The target was a bacterial amidohydrolase family protein.

Target sequence: MDAARIIDSHIHCGIQCSHLPFEGIAPLLDQAGITDACLFAPVEDIYDRDDFHFEDTAEWRRIRCAANHYLLDLADRGESIFPYLFVWNDFALEELQRPYRGIKWHRHTDEPEYHYDDPRCAAILAEITRRQLPVVLEESYANTLRFIRKLAPEAVIIIPHLGALNGSYRALEQTGIWKLDNVYADSALATTGEMRHFLEHYGPDKLLFGSDFPFGDPGHELRKITRLGLSPEDFNKVVCGNILGLFDAAEGP

Starting binder sequence: SKRAKELFKKAKKYIKKYQKIAKNPEELKKFDPEEFEKVSKEIFKDFDEVIDELQKTGKGKWLVFVLKALDDNFLEVVEELEEALAKR

This is the structural model for those sequences.
């Protein structure tokens, strides 16, 4: 398999409260033949995931701002990366004036909750939706459905791990979510069986290669895609064309 | 837990190590299949025990997910290396 461009759509990169500098990531991508990466900050640089009652602070907002701006700086220096804005409960709408290529919207069920009733949440979701910025959405099962059906029904959504942490792949399938034109999935840490089922039933246009570095190994996760035995055209969609298409459809700041 | 963090590090280390060996004929020629069998059995056993322990607590569902995914990834790498050794 000889694809000219391979994009890992799911990589954590940050230096604030975490130790995942891009300089440590880039050689791993190069060794695997991965040419580009979608980067978002690790959770530890955004909120205190271990404090269920976490209340945001000015210091945490500074840390979060620095974490998101670090990725913009990498892109500005000419690194082959696509920087994402990790949104938290400050719902920093002003950040969308900067050239982020997508949104990370993330919490696990036993972690602090998003304040969906905050009017700033509706405001930032309206702008994200208007611009068609892709949203990597990881939430509880119930809130995944709430987000997609009610809060931002026209937003472009990428569900990571084929939905394993959004309920499950099969639970989401029973809801009809995978049939929606605006809903995509990434392959990060997903099983081969889930990927084959998804490709067979929903096609290659809606699946994105991702690794979830540092938890997944980019080289190995890419090999899992290669072993699916896709046609060269479909392989290129999954590792490159699909995510670039989402970026091309999005409106800039 | 401390045991889960150690397994996470060990599994990632051996996934990378065994991938490199499977792809490198010179390293494959030097590779000790008895040590490989011993180490892989230990890692699979550790996955089973650590995942079972975490599931009993009902907490850390995302960590269980990551460990199960790494267990599957390690199995794939072990199978690749076994195939390469058989062709050696």
């Amino acid at each position: 398999m000889d694809a000219a461009r391979i994009i890992d759509s799911h990589i954590h990169c940050g230096i604030q409260c975490s130790h995942l500098p891009f300089e440590g990531i880039a050689p791993l991508l190069d060794q695997a033949g991965i040419t580009d990466a979608c980067l978002f900050a690790p959770v530890e640089d955004i909120y205190d995931r271990d404090d269920f009652h976490f209340e945001d602070t000015a210091e945490w907002r500074r840390i979060r701002c620095a974490a998101n701006h670090y990725l913009l700086d990498l892109a500005d220096r000419g690194e082959s990366i696509f920087p994402y804005l990790f949104v938290w409960n400050d719902f920093a709408l002003e950040e969308l004036q900067r050239p982020y290529r997508g949104i990370k919207w993330h919490r696990h069920t036993d972690e602090p909750e998003y304040h969906y009733d905050d009017p700033r949440c509706a405001a930032i979701l309206a702008e994200i939706t208007r611009r068609q910025l892709p949203v990597v959405l990881e939430e509880s099962y119930a809130n995944t459905l709430r987000f997609i059906r009610k809060l931002a029904p026209e937003a472009v959504i990428i569900i990571p791990h084929l939905g394993a942490l959004n309920g499950s792949y099969r639970a989401l399938e029973q809801t009809g979510i995978w049939k929606l034109d605006n809903v995509y999935a990434d392959s990060a840490l997903a099983t081969t069986g889930e990927m084959r089922h998804f490709l067979e039933h929903y096609g290659p246009d809606k699946l994105l290669f991702g690794s979830d570095f540092p938890f997944g190994d980019p080289g190995h996760e890419l090999r899992k895609i290669t072993r699916l035995g896709l046609s060269p055209e479909d392989f290129n969609k999954v590792v490159c064309g699909n995510i670039l298409g989402l970026f091309d459809a999005a409106e800039g700041p | 837990s401390k045991r889960a963090k150690e397994l996470f590090k060990k599994a990632k280390k051996y996934i990378k190590k065994y991938q490199k060996i499977a792809k490198n004929p010179e390293e494959l020629k030097k590779f000790d299949p008895e040590e490989f069998e011993k180490v892989s059995k230990e890692i699979f056993k550790d996955f089973d025990e650590v995942i079972d322990e975490l599931q009993k607590t009902g907490k850390g569902k995302w960590l269980v997910f990551v460990l199960k995914a790494l267990d599957d990834n390690f199995l794939e790498v072990v199978e690749e290396l076994e195939e390469a050794l058989a062709k050696r």

All structures and binding effects described here were computed, not measured.

The first round combined W62Y and F65G in the binder's fourth helix. Trp62 had rested against the target's Arg49, His108, Leu165 and Phe215, and Phe65 against its His161, Ala164, Leu165 and Leu189. In the prediction, the pair seemed highly unfavorable to binding. No reliable pose emerged, perhaps because so much nonpolar surface was gone, though neither mutation could be blamed individually.

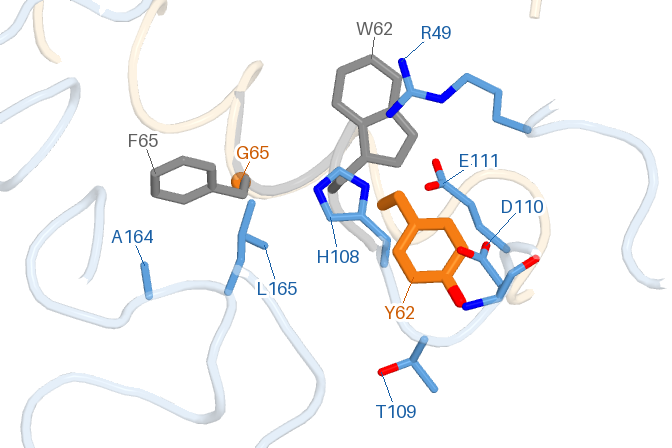
W62Y and F65G overlaid on the parent's pose near the target's His108 and Leu165, with old side chains gray, new ones orange and target residues blue. Dashes in these pictures mark polar contacts in a single prediction; the discussion ignores those that don't recur across predictions.

Round two changed Phe65 alone, with F65N. Against the target, this variant was predicted to perform far worse than the parent. It had no dependable placement, suggesting that a small polar amide could not replace a ring against those largely nonpolar target loops.

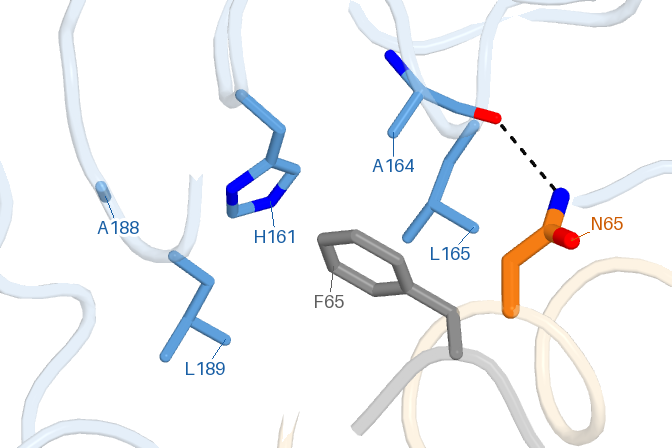
F65N beside the target's His161, Ala164, Leu165 and Leu189.

Next came A69L, one turn along, where the alanine's methyl group met the target's Leu189. With this mutation, binding was expected to fall sharply. The pose became uncertain. Leucine would suit that neighbor chemically, so lack of room was the likelier problem.

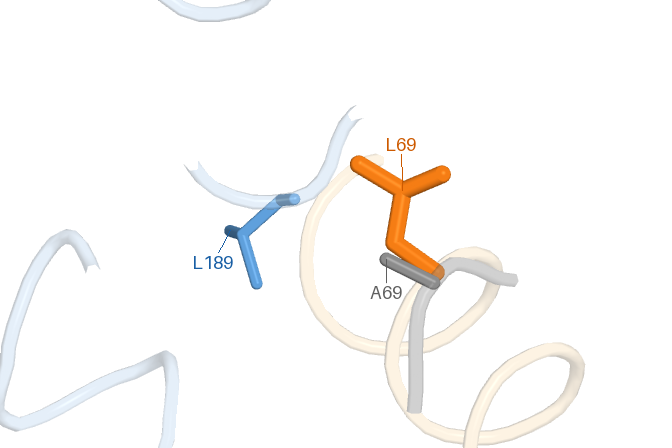
A69L beside the target's Leu189.

Round four paired E76F with E80R. Glu76 had lain against the target's His220 and hydrogen-bonded to it, while Glu80 formed a salt bridge with the target's Arg223. The pair appeared very damaging to predicted binding, and no convincing complex formed. Removing acids and adding a positive charge near target arginines may have been responsible.

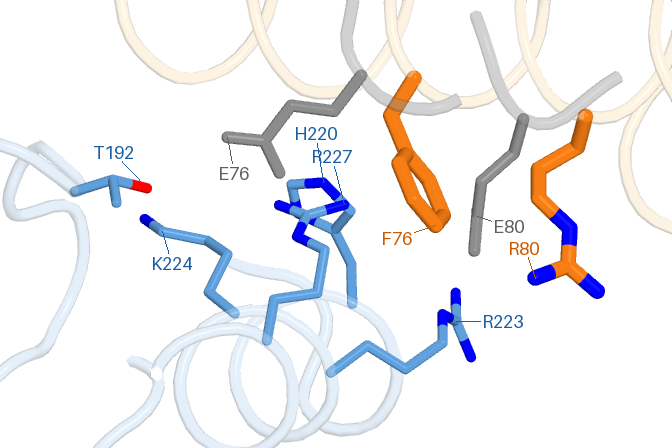
E76F and E80R near the target's His220, Arg223 and Arg227.

A69M put a flexible side chain where alanine touched the target's Leu189. The variant fared far worse than the parent in the model, with no trustworthy pose. Flexibility apparently did not make up for the added bulk.

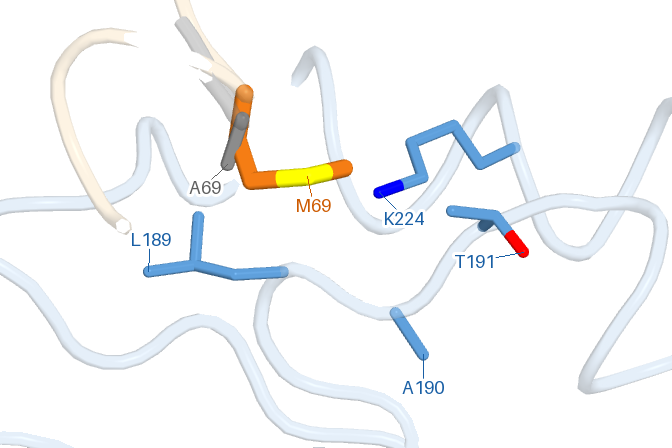
A69M near the target's Leu189, Ala190 and Thr191.

In round six, L70Q replaced a leucine that only grazed the target's Phe215. Binding was expected to decrease relative to the parent. The glutamine brushed the target's Leu189, Phe215 and Gly216, and the binder's Asn73 gained a hydrogen bond to the target's His220. A polar group in these greasy surroundings may have cost more than that bond returned.

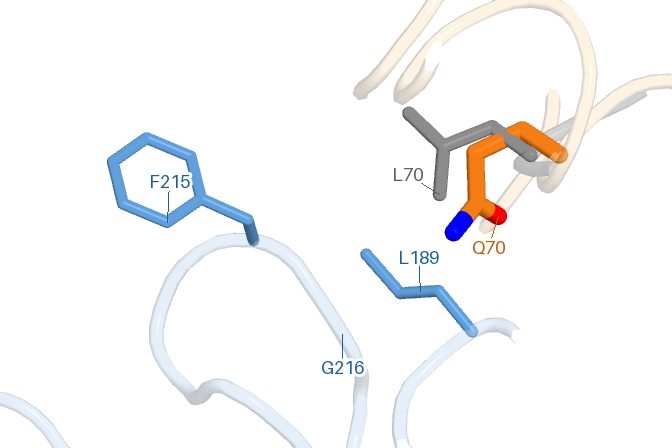
L70Q near the target's Leu189, Phe215 and Gly216.

E76R then reversed the charge of the glutamate bonded to the target's His220. This seemed unfavorable to predicted binding. The arginine still leaned on His220, but lacked the hydrogen bond and sat near the target's Arg227, where repulsion was likely. The binder's Asn73 also lost its hydrogen bonds to the target's Glu221 and Lys224.

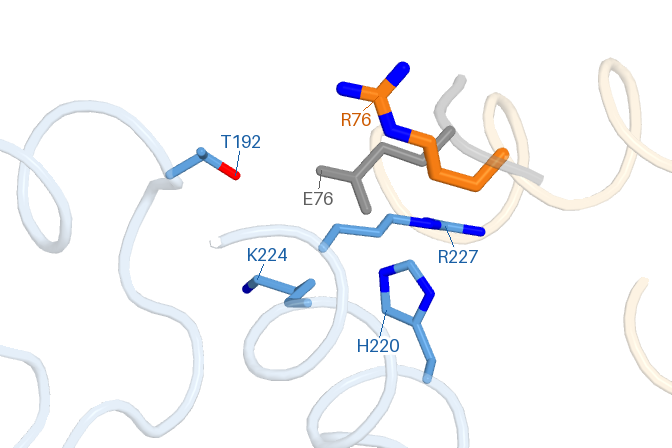
E76R near the target's His220, Lys224 and Arg227.

Round eight tried V77Y, at a valine in glancing contact with the target's His220. The variant was predicted to perform on par with the parent. In a shifted pose, the tyrosine hydrogen-bonded to the target's Asp217 and Arg223, and the binder's Glu76 formed a salt bridge with that arginine. The binder's Asn73 let go of the target's Glu221 and Lys224, so gains and losses may have canceled.

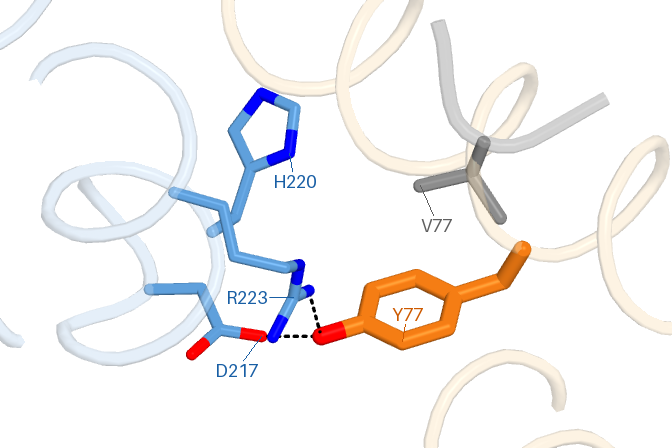
V77Y with the target's Asp217, His220 and Arg223.

K61G and W62S arrived together. Lys61 had no lasting target contact, whereas Trp62 lay against the target's Arg49, His108, Leu165 and Phe215. Binding was expected to stay about level. Neither new residue held a steady contact, and the binder adopted a different pose. The contacts did not explain the tie, which said little about whether the original pose could do without a ring here.

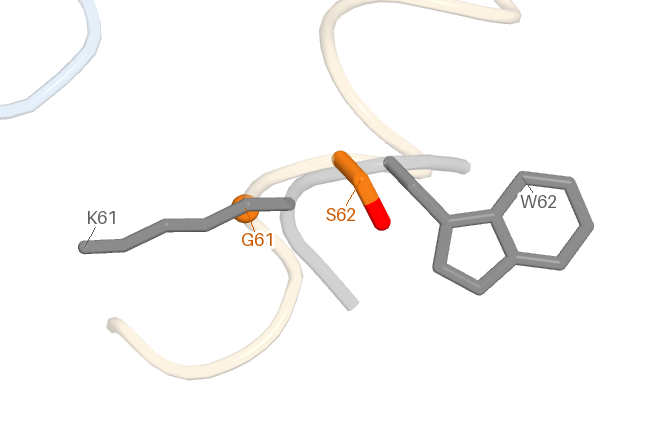
W62S and K61G, with the parent overlaid on the new pose and no target residue near enough to draw.

Round ten, A69W, swapped the methyl group facing the target's Leu189 for an indole. The modelled effect on binding seemed strongly unfavorable. The binder could not be placed with any certainty, again consistent with crowding.

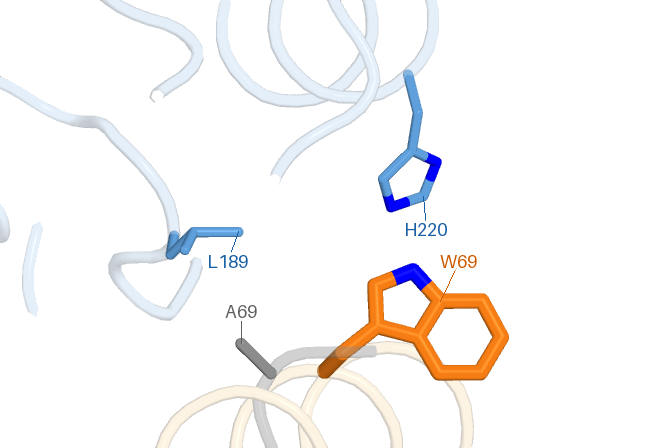
A69W near the target's Leu189 and His220.

D72Y replaced an aspartate that skimmed the target's Thr191. Against the target, the variant was predicted to do about as well as the parent. The tyrosine settled against Thr191 and hydrogen-bonded to the backbone of the target's Thr192. This spot apparently had room for a ring, but why the added contacts brought no benefit was unclear.

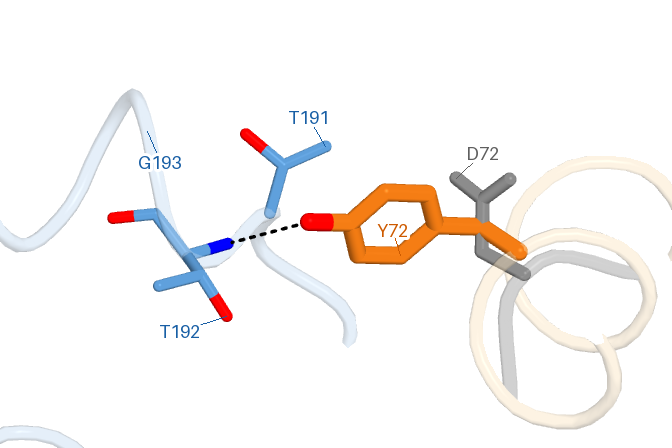
D72Y beside the target's Thr191, Thr192 and Gly193.

Round twelve tested A69F at the alanine touching the target's Leu189. Binding was expected to drop steeply, and no credible pose was found. Aliphatic and aromatic replacements had now behaved alike, pointing to size as their shared problem.

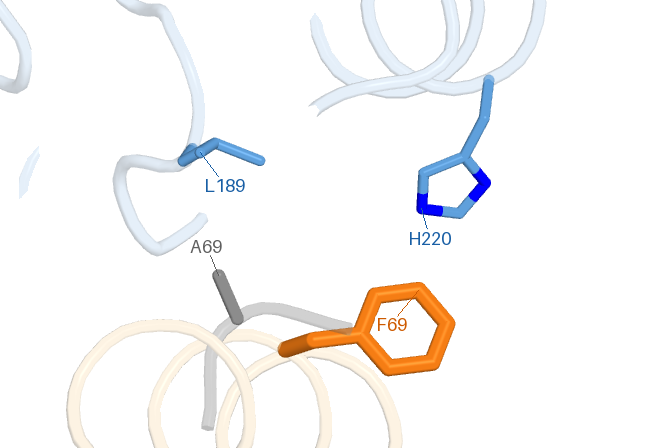
A69F near the target's Leu189 and His220.

W62F trimmed the ring that met the target's Arg49, His108, Leu165 and Phe215. It seemed inconsequential for predicted binding. Phenylalanine kept all those partners except Arg49, suggesting that a smaller aromatic covered the patch adequately.

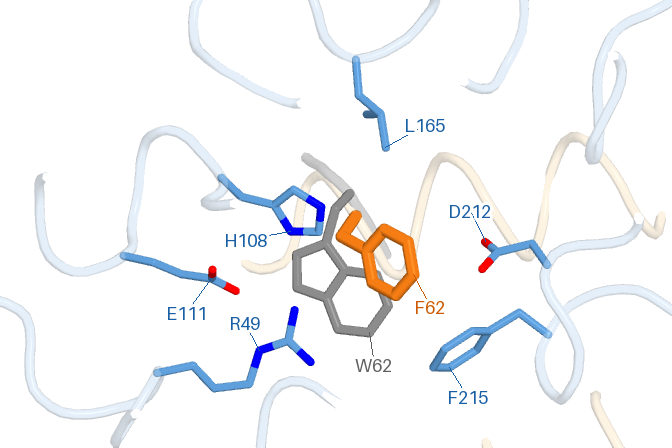
W62F among the target's Arg49, His108, Leu165 and Phe215.

Round fourteen joined K12R, in the first helix, with E76V. Lys12 had hydrogen-bonded to the backbone of the target's Pro214, and Glu76 to its His220. The variant performed worse than the parent in the prediction. Arg12 kept the backbone bond, while Val76 touched His220 without bonding to it. Elsewhere, the binder's Lys16 and Glu79 gained salt bridges to the target's Asp217 and Arg227, respectively. The binder's Asn73 gained a backbone hydrogen bond with the target's His220, and Trp62 lost touch with the target's Arg49. Losing the acid at 76 was a plausible cause, though K12R was never tested alone.

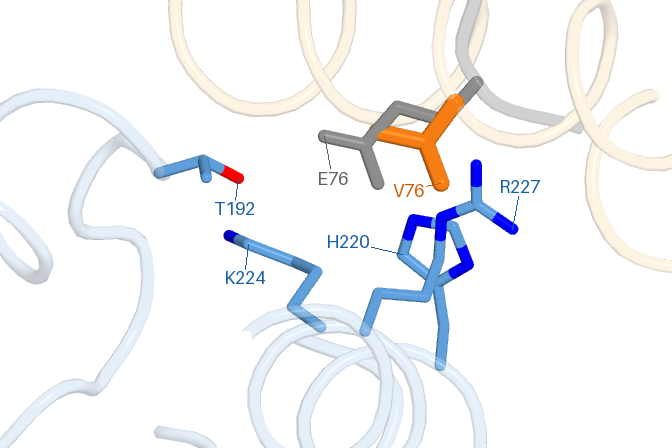
E76V near the target's His220, Lys224 and Arg227.

N73H and E76D came next. Both original residues had lain against the target's His220, with Glu76 hydrogen-bonded to it and Asn73 to the target's Glu221 and Lys224. With this pair, binding was expected to increase, and the variant became the parent. The pose shifted: His73 nestled against the target's Asp217 and His220, while Asp76 touched His220 and formed a salt bridge with the target's Arg227. The binder's Lys61 gained a hydrogen bond to the backbone of the target's Gly167, although the Trp62 contact with the target's Arg49 and the Glu80 bridge to its Arg223 were lost. The ring and the shorter acid may have fitted this charged surface better, but their contributions could not be separated.

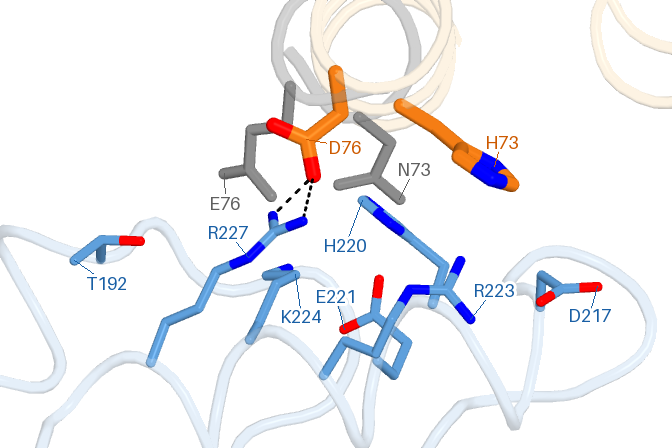
N73H and E76D with the target's Asp217, His220 and Arg227.

Round sixteen added Q19M and A69L to the new parent, where Gln19 only just reached the target's Arg223 and Ala69 still met its Leu189. The pair seemed highly unfavorable to predicted binding, leaving no reliable pose. A69L had done the same by itself, so crowding could account for the result, and the effect of Q19M remained unknown.

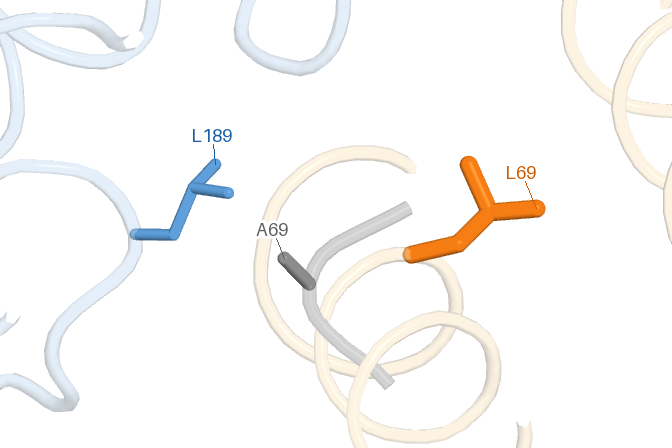
A69L overlaid on the parent's pose beside the target's Leu189.

G60S changed a glycine with no lasting target contact, in the loop before the fourth helix. Against the target, the variant was predicted to outperform the parent, and it was kept. Ser60 made a backbone hydrogen bond with the target's Asp110, and the binder's Trp62 regained the target's Arg49. Meanwhile, Lys61 lost its bond to the target's Gly167, and Asp76 no longer rested on the target's His220. Serine is less flexible than glycine and may have steadied the loop in a useful shape.

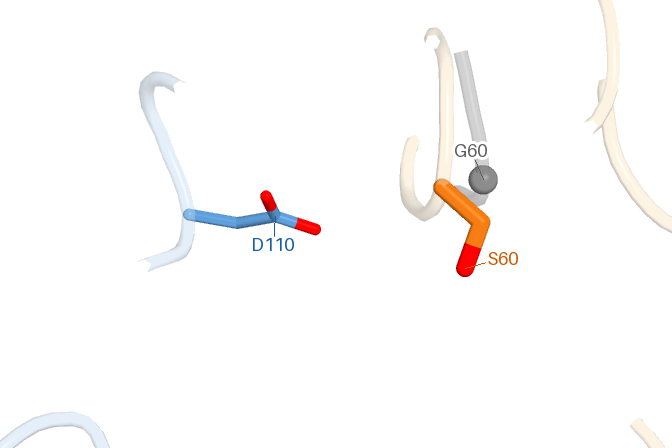
G60S beside the target's Asp110.

That variant was the best overall. It carried G60S, N73H and E76D, and was predicted to bind far better than the starting design, with a confidently modelled interface.

Final binder sequence: SKRAKELFKKAKKYIKKYQKIAKNPEELKKFDPEEFEKVSKEIFKDFDEVIDELQKTGKSKWLVFVLKALDDHFLDVVEELEEALAKR

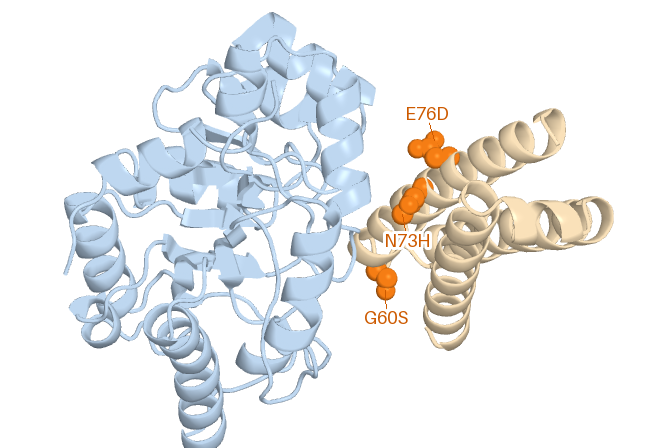
The final complex, with the target pale blue, the binder pale orange and the side chains that differ from the start as orange spheres.

For this target, the predictions favored a nonpolar face on the binder's fourth helix with polar contacts at either end. Phe65 lay against the target's His161, Ala164, Leu165 and Leu189, and a large hydrophobic side chain appeared important there. Position 69, facing the target's Leu189, was best left as alanine, since every larger residue tried was heavily penalized. At 62, tryptophan or phenylalanine covered the target's His108, Leu165 and Phe215, though a serine variant tied in another pose. The binder's Phe8 and Val66 also met the target's Phe215 but were never varied, and nearby position 70 preferred leucine to glutamine.

At the ends, the predictions favored serine at 60 near the target's Asp110 and, as a pair, histidine at 73 against the target's Asp217 and His220 with aspartate at 76 opposite its Arg227. They argued against bulk at 69, a small polar residue at 65 and positive charge at 76, where every variant lacking an acid fared worse. Extra hydrogen bonds from tyrosine at 72 or 77 brought no predicted gain.